A binder at this site has to satisfy two kinds of chemistry at once. Helices, strands and loops place nonpolar side chains, which favor burial, beside polar and backbone groups, which need hydrogen-bond partners once water is displaced. The target is an endonuclease from Bacteroidota, possibly one domain of it, and the binder is a 114-residue nanobody.

Target sequence: MLAEQEAVLFLTQKGHTILQRNWRFKALEIDIISQIGPYIVFTEVKRISSFSPKALQEKINSVKQTRLMRAAAEYMRIFVTADMEYRFDVICYSKNANPIHIEAAFYPNI

Starting binder: QVQLQESGGGLVQAGGSLRLSCAASGSISSKDVMGWYRQAPGKQREFVAISPSGSSLYAGSVKGRFTISRDNAKNTVYLQMNSLEPEDTAVYYCNVQKGYSSYWGQGTQVTVSA

This is the structural model for those sequences.
Amino acid sequence: MLAEQEAVLFLTQKGHTILQRNWRFKALEIDIISQIGPYIVFTEVKRISSFSPKALQEKINSVKQTRLMRAAAEYMRIFVTADMEYRFDVICYSKNANPIHIEAAFYPNI
Amino acid sequence: QVQLQESGGGLVQAGGSLRLSCAASGSISSKDVMGWYRQAPGKQREFVAISPSGSSLYAGSVKGRFTISRDNAKNTVYLQMNSLEPEDTAVYYCNVQKGYSSYWGQGTQVTVSA
Repeated sequence: MLAEQEAVLFLTQKGHTILQRNWRFKALEIDIISQIGPYIVFTEVKRISSFSPKALQEKINSVKQTRLMRAAAEYMRIFVTADMEYRFDVICYSKNANPIHIEAAFYPNI
Repeated sequence: QVQLQESGGGLVQAGGSLRLSCAASGSISSKDVMGWYRQAPGKQREFVAISPSGSSLYAGSVKGRFTISRDNAKNTVYLQMNSLEPEDTAVYYCNVQKGYSSYWGQGTQVTVSA
């Protein structure tokens, strides 16, 4: 919750318009849905104890990519009438460091 | 303000290697995140590698083949690309995340021929 609230502020300050938070469809959930420029952006927020290379890689690998992609496809079908692009971002938070924002961390066709 | 200039792109045969460089002008600290993204024709720009605070993180498609490194004294980030494949053909962009700001270079073309 607190990390997600900080991620919303972080994205807003980077120019995103926040469209949804904790959007649920059946058993699928997306932490933050936003828009920037030509993109609808689906963001997963992860808390991490340190930014070591191994810990970062494990957190990125732990994203439930298939579930996130299915939820994103449903959001796009239901709510987006324009032919817009979309992408998946990851934001990692650690207590004593600035967040790390990974834009387009993975693709829908993976 | 941060300005980024990429170099080191070019044409290489499959299996070959290239080393990209990106020099940053302006104030960059070791806390800033430097990294590489790429955009193939007709596709979205995608994550390749980042180097936050002495760490490194790679996209799955390049892990084991690409190595990111940085020289903080020169405000420069490098991408060593080995075992290149035609699918690695793209414009490679340098990126710096400094607090809430994100800075991008103009890109350098990498072309990998079969």

All structures here, and every gain, loss or tie in binding, are computed rather than measured. Numbering is sequential along each chain and follows no antibody scheme. Each candidate makes one change to the parent, the best design up to that point.

## Candidate 1: L57→P

With L57→P, the binder is expected to bind less tightly than the parent. The CDR2 leucine lies against target L56, Q57 and I60, whereas the proline variant cannot be placed reliably on the target. Proline may both shorten the nonpolar reach and constrain the backbone. The starting design remains the parent.

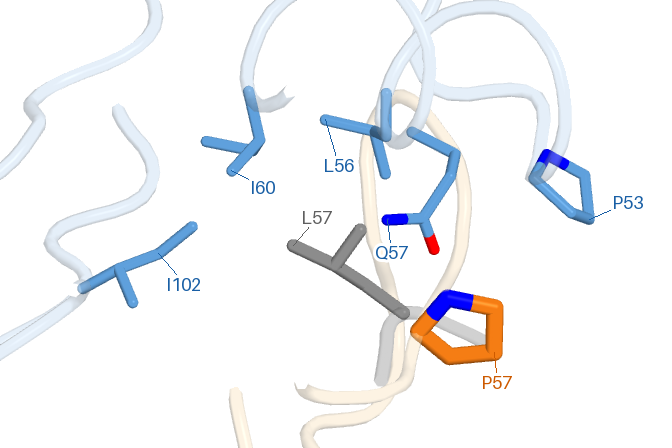
L57→P overlaid on the parent's pose near target L56, Q57 and I60, with the old side chain gray, the new one orange and target residues blue. In every panel, a dashed line is a polar contact in that particular model; a bond that most other predictions lack is treated as absent in the text.

## Candidate 2: Y100→N

With Y100→N, the binder likely ranks alongside the parent. The CDR3 tyrosine rests on target F10 and Q13. Asparagine still reaches F10 and hydrogen-bonds to Q13, which may offset the loss of the ring. The change is not kept.

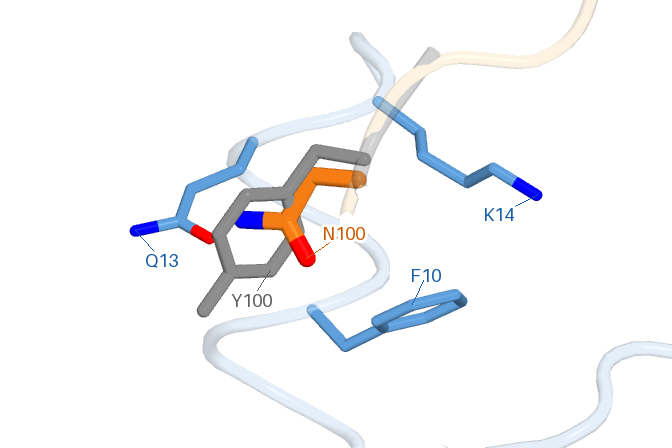
Y100→N beside target F10, Q13 and K14.

## Candidate 3: Q97→L

The change Q97→L is predicted to be strongly destabilizing for binding. This CDR3 glutamine lies against target H101 and hydrogen-bonds to its backbone. A leucine side chain cannot make that bond, a plausible reason why the modelled complex becomes uncertain. Glutamine stays.

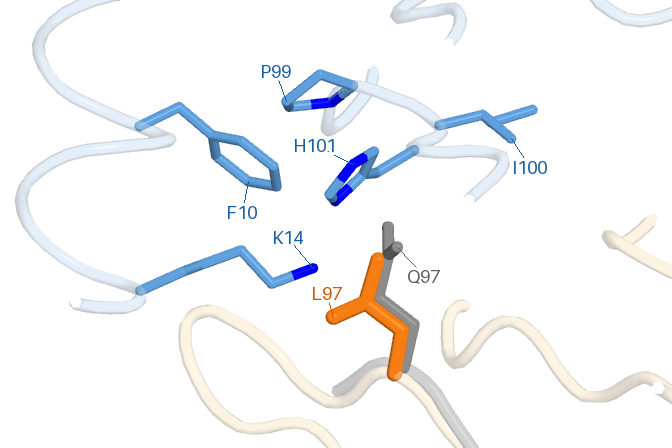
Q97→L overlaid on the parent's pose near target K14, I100 and H101.

## Candidate 4: S55→N

S55→N may leave the binder about as potent as the parent at binding the target. The CDR2 serine hydrogen-bonds to the backbone of target F51 and touches target P53. Asparagine preserves both interactions and adds target S52, while binder Q44 gains contact with target Y107. The conserved bond may matter more than the additions, and the parent is unchanged.

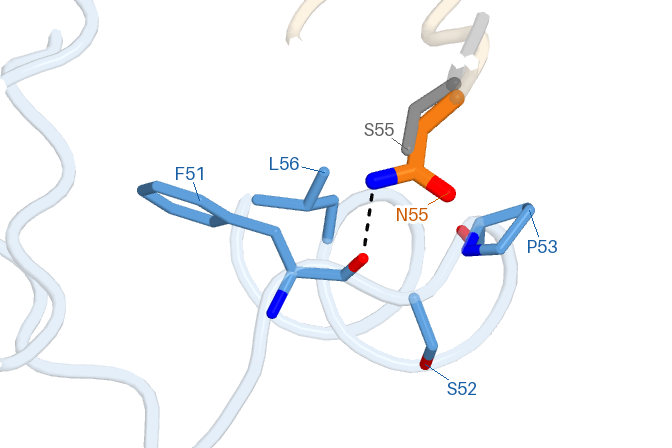
S55→N beside target F51, S52 and P53.

## Candidate 5: Y100→L

Against the target, the Y100→L variant is predicted to perform on par with the parent. Leucine covers target F10 and Q13 as tyrosine does. Together with the asparagine result, this suggests that an aromatic ring is dispensable in this parent. Tyrosine is retained.

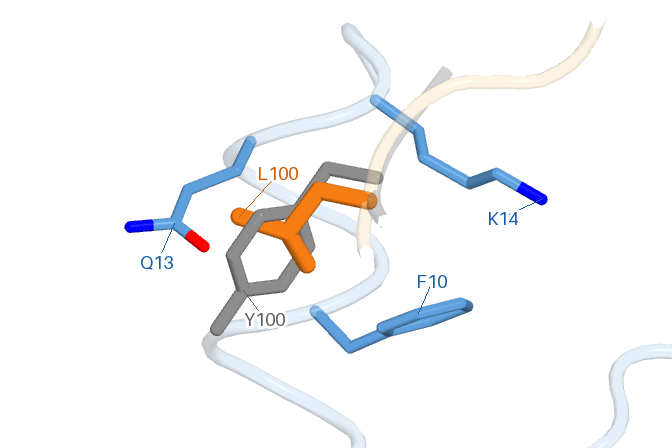
Y100→L beside target F10, Q13 and K14.

## Candidate 6: Q97→R

There is reason to expect that Q97→R makes binding much weaker. No dependable arrangement of the complex emerges to replace the one in which glutamine bonds to the target H101 backbone. Arginine can donate hydrogen bonds, but its length, or its charge near target K14, may be unsuitable. The change is discarded.

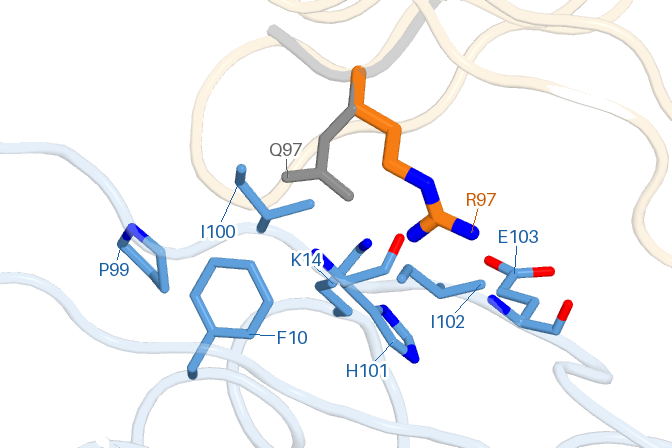
Q97→R overlaid on the parent's pose near target K14, H101 and E103.

## Candidate 7: Q97→H

With Q97→H, the binder is expected to bind far less tightly, and its placement is again uncertain. Histidine is polar, but its rigid ring may not reach the target H101 backbone as glutamine does. Since leucine and arginine fare similarly, the position appears to need the particular reach and geometry of the glutamine amide, which is retained.

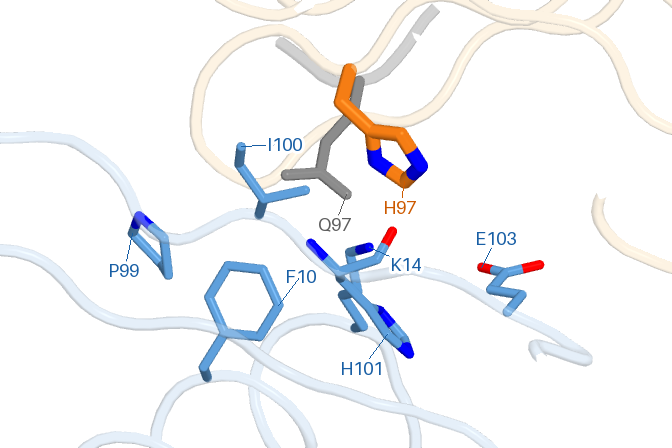
Q97→H near target K14, I100 and H101.

## Candidate 8: L57→M

With L57→M, the binder likely ranks level with the parent. Methionine keeps leucine's contacts with target L56 and I60 and exchanges target Q57 for I102. A flexible nonpolar chain seems to serve this hydrophobic patch about equally well, and the change is not adopted.

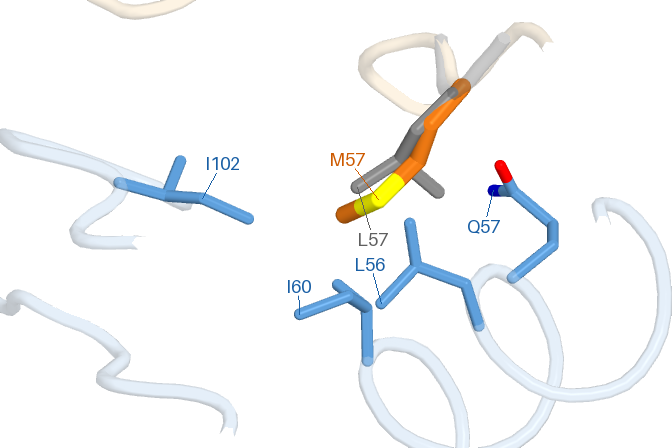
L57→M among target L56, Q57, I60 and I102.

## Candidate 9: V33→Q

The change V33→Q is predicted to be stabilizing for binding. The CDR1 valine only grazes target I100, whereas the longer, polar glutamine hydrogen-bonds to the backbone of target H101. Binder Q97 gains a hydrogen bond to target K14, which binder Y100 now also touches. Nonpolar contact is lost between binder Q44 and target Y39, and between binder Q97 and target H101.

The added bonding at the target strand and neighboring helix probably outweighs these losses. This candidate becomes the parent.

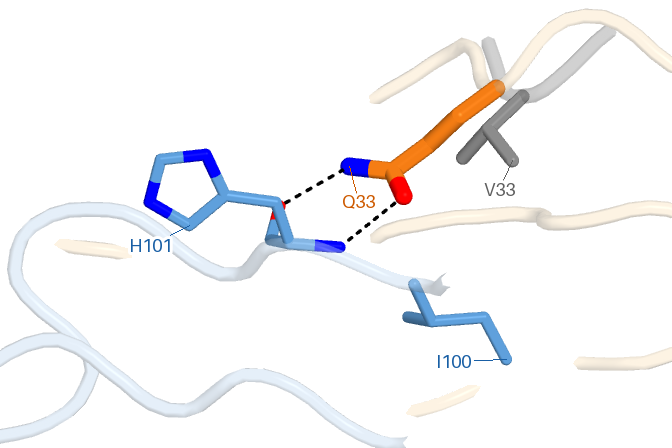
V33→Q beside target I100 and H101.

## Candidate 10: Y100→L

In the Q33 background, Y100→L may render the binder less potent at binding the target. Both side chains touch target F10, Q13 and K14, so the contacts do not explain the decline. The same change is neutral in the starting design, which suggests that tolerance here depends on the surrounding interface. Tyrosine stays.

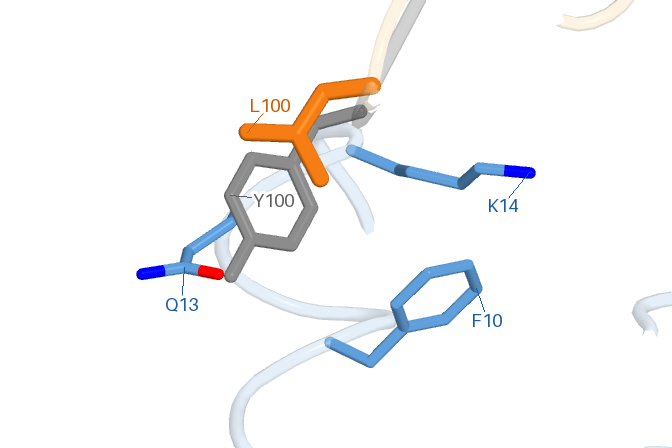
Y100→L beside target F10, Q13 and K14.

## Candidate 11: S53→G

The S53→G variant is predicted to perform about as well as the parent. Neither serine nor glycine makes a persistent target contact from this CDR2 position, so removing the side chain apparently costs little. The parent is unchanged.

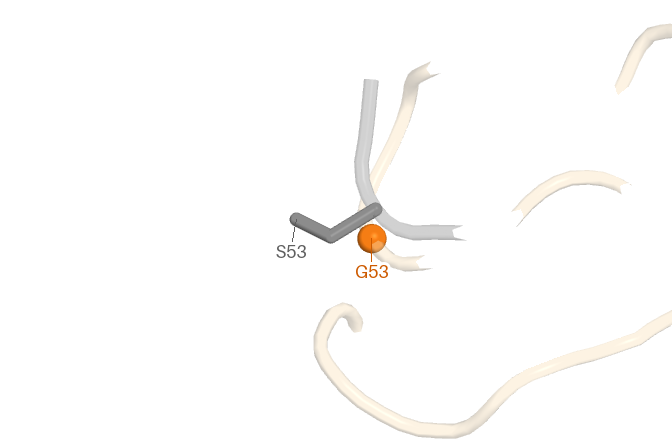
S53→G, with no target residue close enough to be drawn.

## Candidate 12: S53→H

There is reason to expect that S53→H makes binding stronger. Where serine has no lasting contact, histidine lies against target F51, A97, N98 and I100 and hydrogen-bonds to the N98 backbone. Its ring offers a flat surface together with polar nitrogens, which plausibly suits this mixed, largely loop-formed surface. This candidate becomes the parent, carrying Q33 and H53.

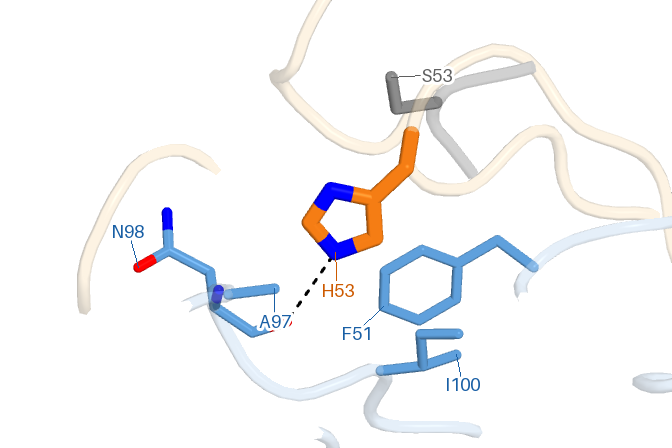
S53→H among target F51, A97, N98 and I100.

## Candidate 13: H53→M

With H53→M, the binder is expected to bind less tightly. Methionine touches only target A97, giving up F51, N98, I100 and the backbone bond. Binder S55 also loses its bond to the target F51 backbone. Bulk alone therefore seems insufficient to reproduce the effect of histidine, which is retained.

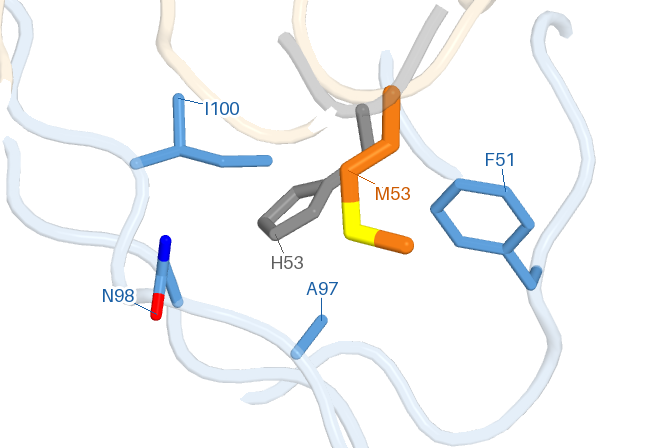
H53→M near target F51, A97, N98 and I100.

## Candidate 14: Y58→S

With Y58→S, the binder likely ranks alongside the parent. This CDR2 tyrosine hydrogen-bonds to target Q57 through its own backbone, while serine makes only glancing contact there. Neither the ring nor that bond appears essential. The change is not kept.

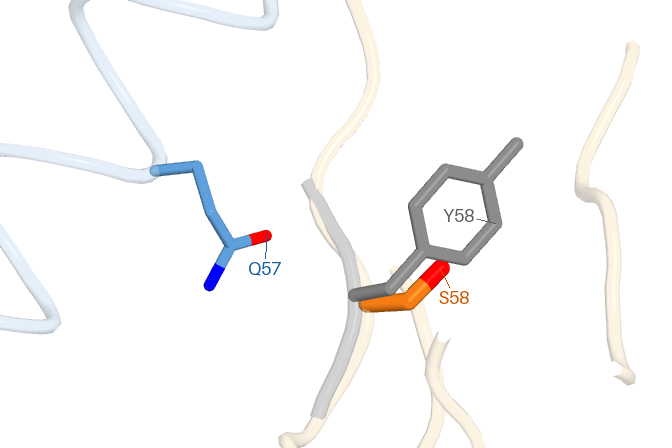
Y58→S beside target Q57.

## Candidate 15: L57→Y

The change L57→Y is predicted to stabilize the complex. Tyrosine retains the contacts that leucine makes in this parent, with target L56, Q57, I60 and I102, and adds a hydrogen bond to target N61. Binder Q44 loses contact with target Y107.

The ring probably covers the hydrophobic patch as leucine and methionine do, while the hydroxyl supplies a polar interaction unavailable to either. This candidate becomes the parent, carrying Q33, H53 and Y57.

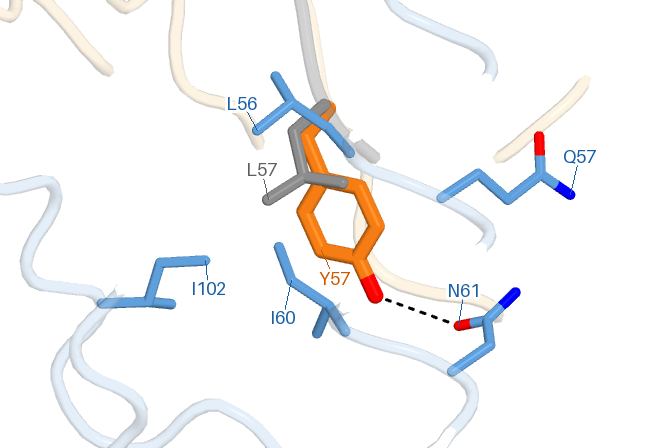
L57→Y among target L56, Q57, I60, N61 and I102.

## Candidate 16: S55→K

S55→K may render the binder far less potent at binding the target. Serine sits against target F51 and bonds to its backbone, but lysine only brushes it. Hydrogen bonds from binder Q44 to target E85 and from binder Y57 to target N61 also disappear. Given the earlier tolerance of asparagine, the position seems to need a compact polar group. Serine stays.

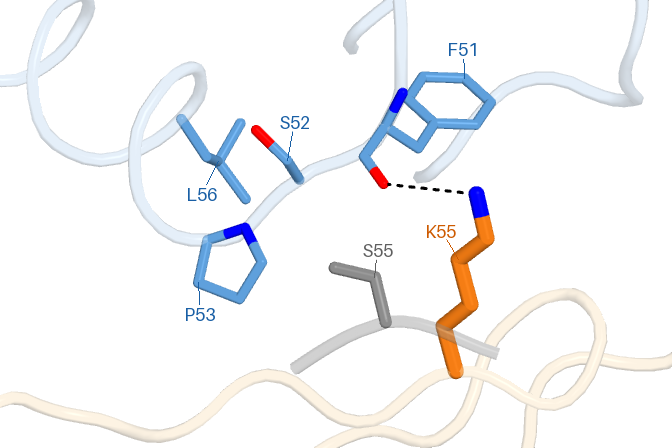
S55→K near target F51, S52, P53 and L56.

## Candidate 17: P52→A

The P52→A variant is predicted to perform on par with the parent. Both residues touch target I100 from CDR2, suggesting that a small nonpolar side chain suffices. Binder S55 trades nonpolar contact with target F51 for target P53, and binder Q44 loses its bond to target E85, with no evident net cost. Proline is retained.

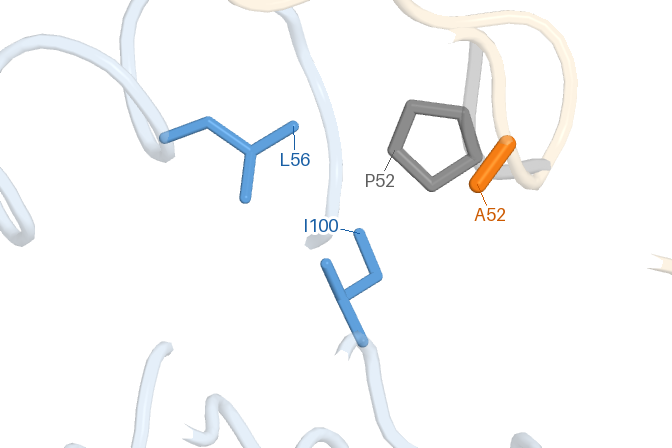
P52→A near target L56 and I100.

## Candidate 18: Y58→D

There is reason to expect that Y58→D makes binding much weaker. Neither tyrosine in this parent nor aspartate contacts the target consistently, so direct contacts offer no explanation. Elsewhere, binder H53 loses its contact and backbone bond with target N98, and binder Q44 loses its bond to target E85. Because serine is tolerated in an earlier parent, the cause may be an indirect effect of the negative charge on CDR2 rather than loss of the ring. The change is discarded.

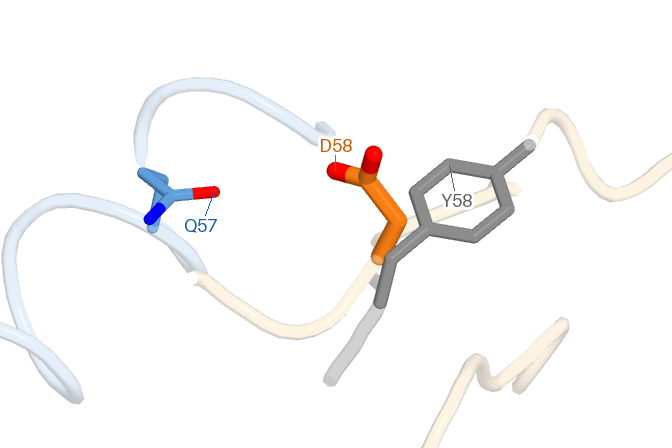
Y58→D near target Q57.

## The resulting design

The best design overall is candidate 15, which combines V33→Q, S53→H and L57→Y. It is predicted to bind far better than the starting design, and its interface is modelled with confidence.

Final binder: QVQLQESGGGLVQAGGSLRLSCAASGSISSKDQMGWYRQAPGKQREFVAISPHGSSYYAGSVKGRFTISRDNAKNTVYLQMNSLEPEDTAVYYCNVQKGYSSYWGQGTQVTVSA

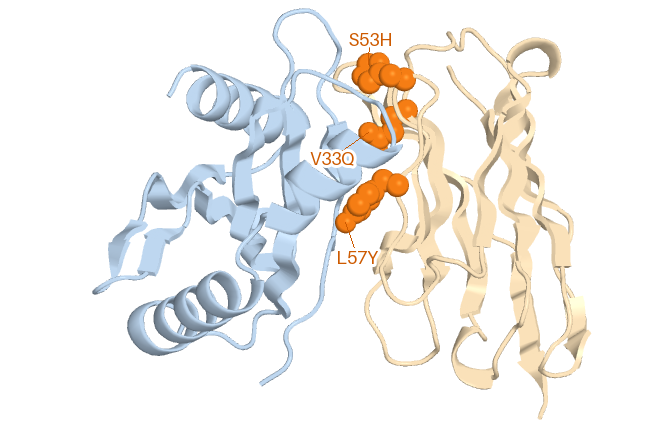
The whole final complex, with the target pale blue, the binder pale orange and the side chains that differ from the start as orange spheres.

## What the target favors

The predictions favor neutral polar side chains that reach the target's backbone. Binder Q33 and Q97 both bond to the backbone of target H101, and Q97 also bonds to target K14. Binder H53 engages the backbone of target N98, and a compact serine or asparagine at binder position 55 engages that of target F51.

Nonpolar coverage is favored most when it comes with a hydrogen bond, as with binder H53 against target F51 and I100, and binder Y57 across target L56, I60 and I102 with a bond to N61. Binder P52, or alanine in its place, covers target I100. Binder Y100 covers target F10 and Q13 and is preferred to leucine once Q33 is present.

Untested binder positions complete the modelled interface. F47 and I50 lie against target I102, Y37 bonds to the target E103 backbone, Q44 engages target Y39, E85 and Y86, and K63 bonds to target Q57.

The predictions weigh most heavily against leucine, arginine or histidine at binder position 97, lysine at 55 and aspartate at 58. They also disfavor proline at 57 and methionine in place of histidine at 53.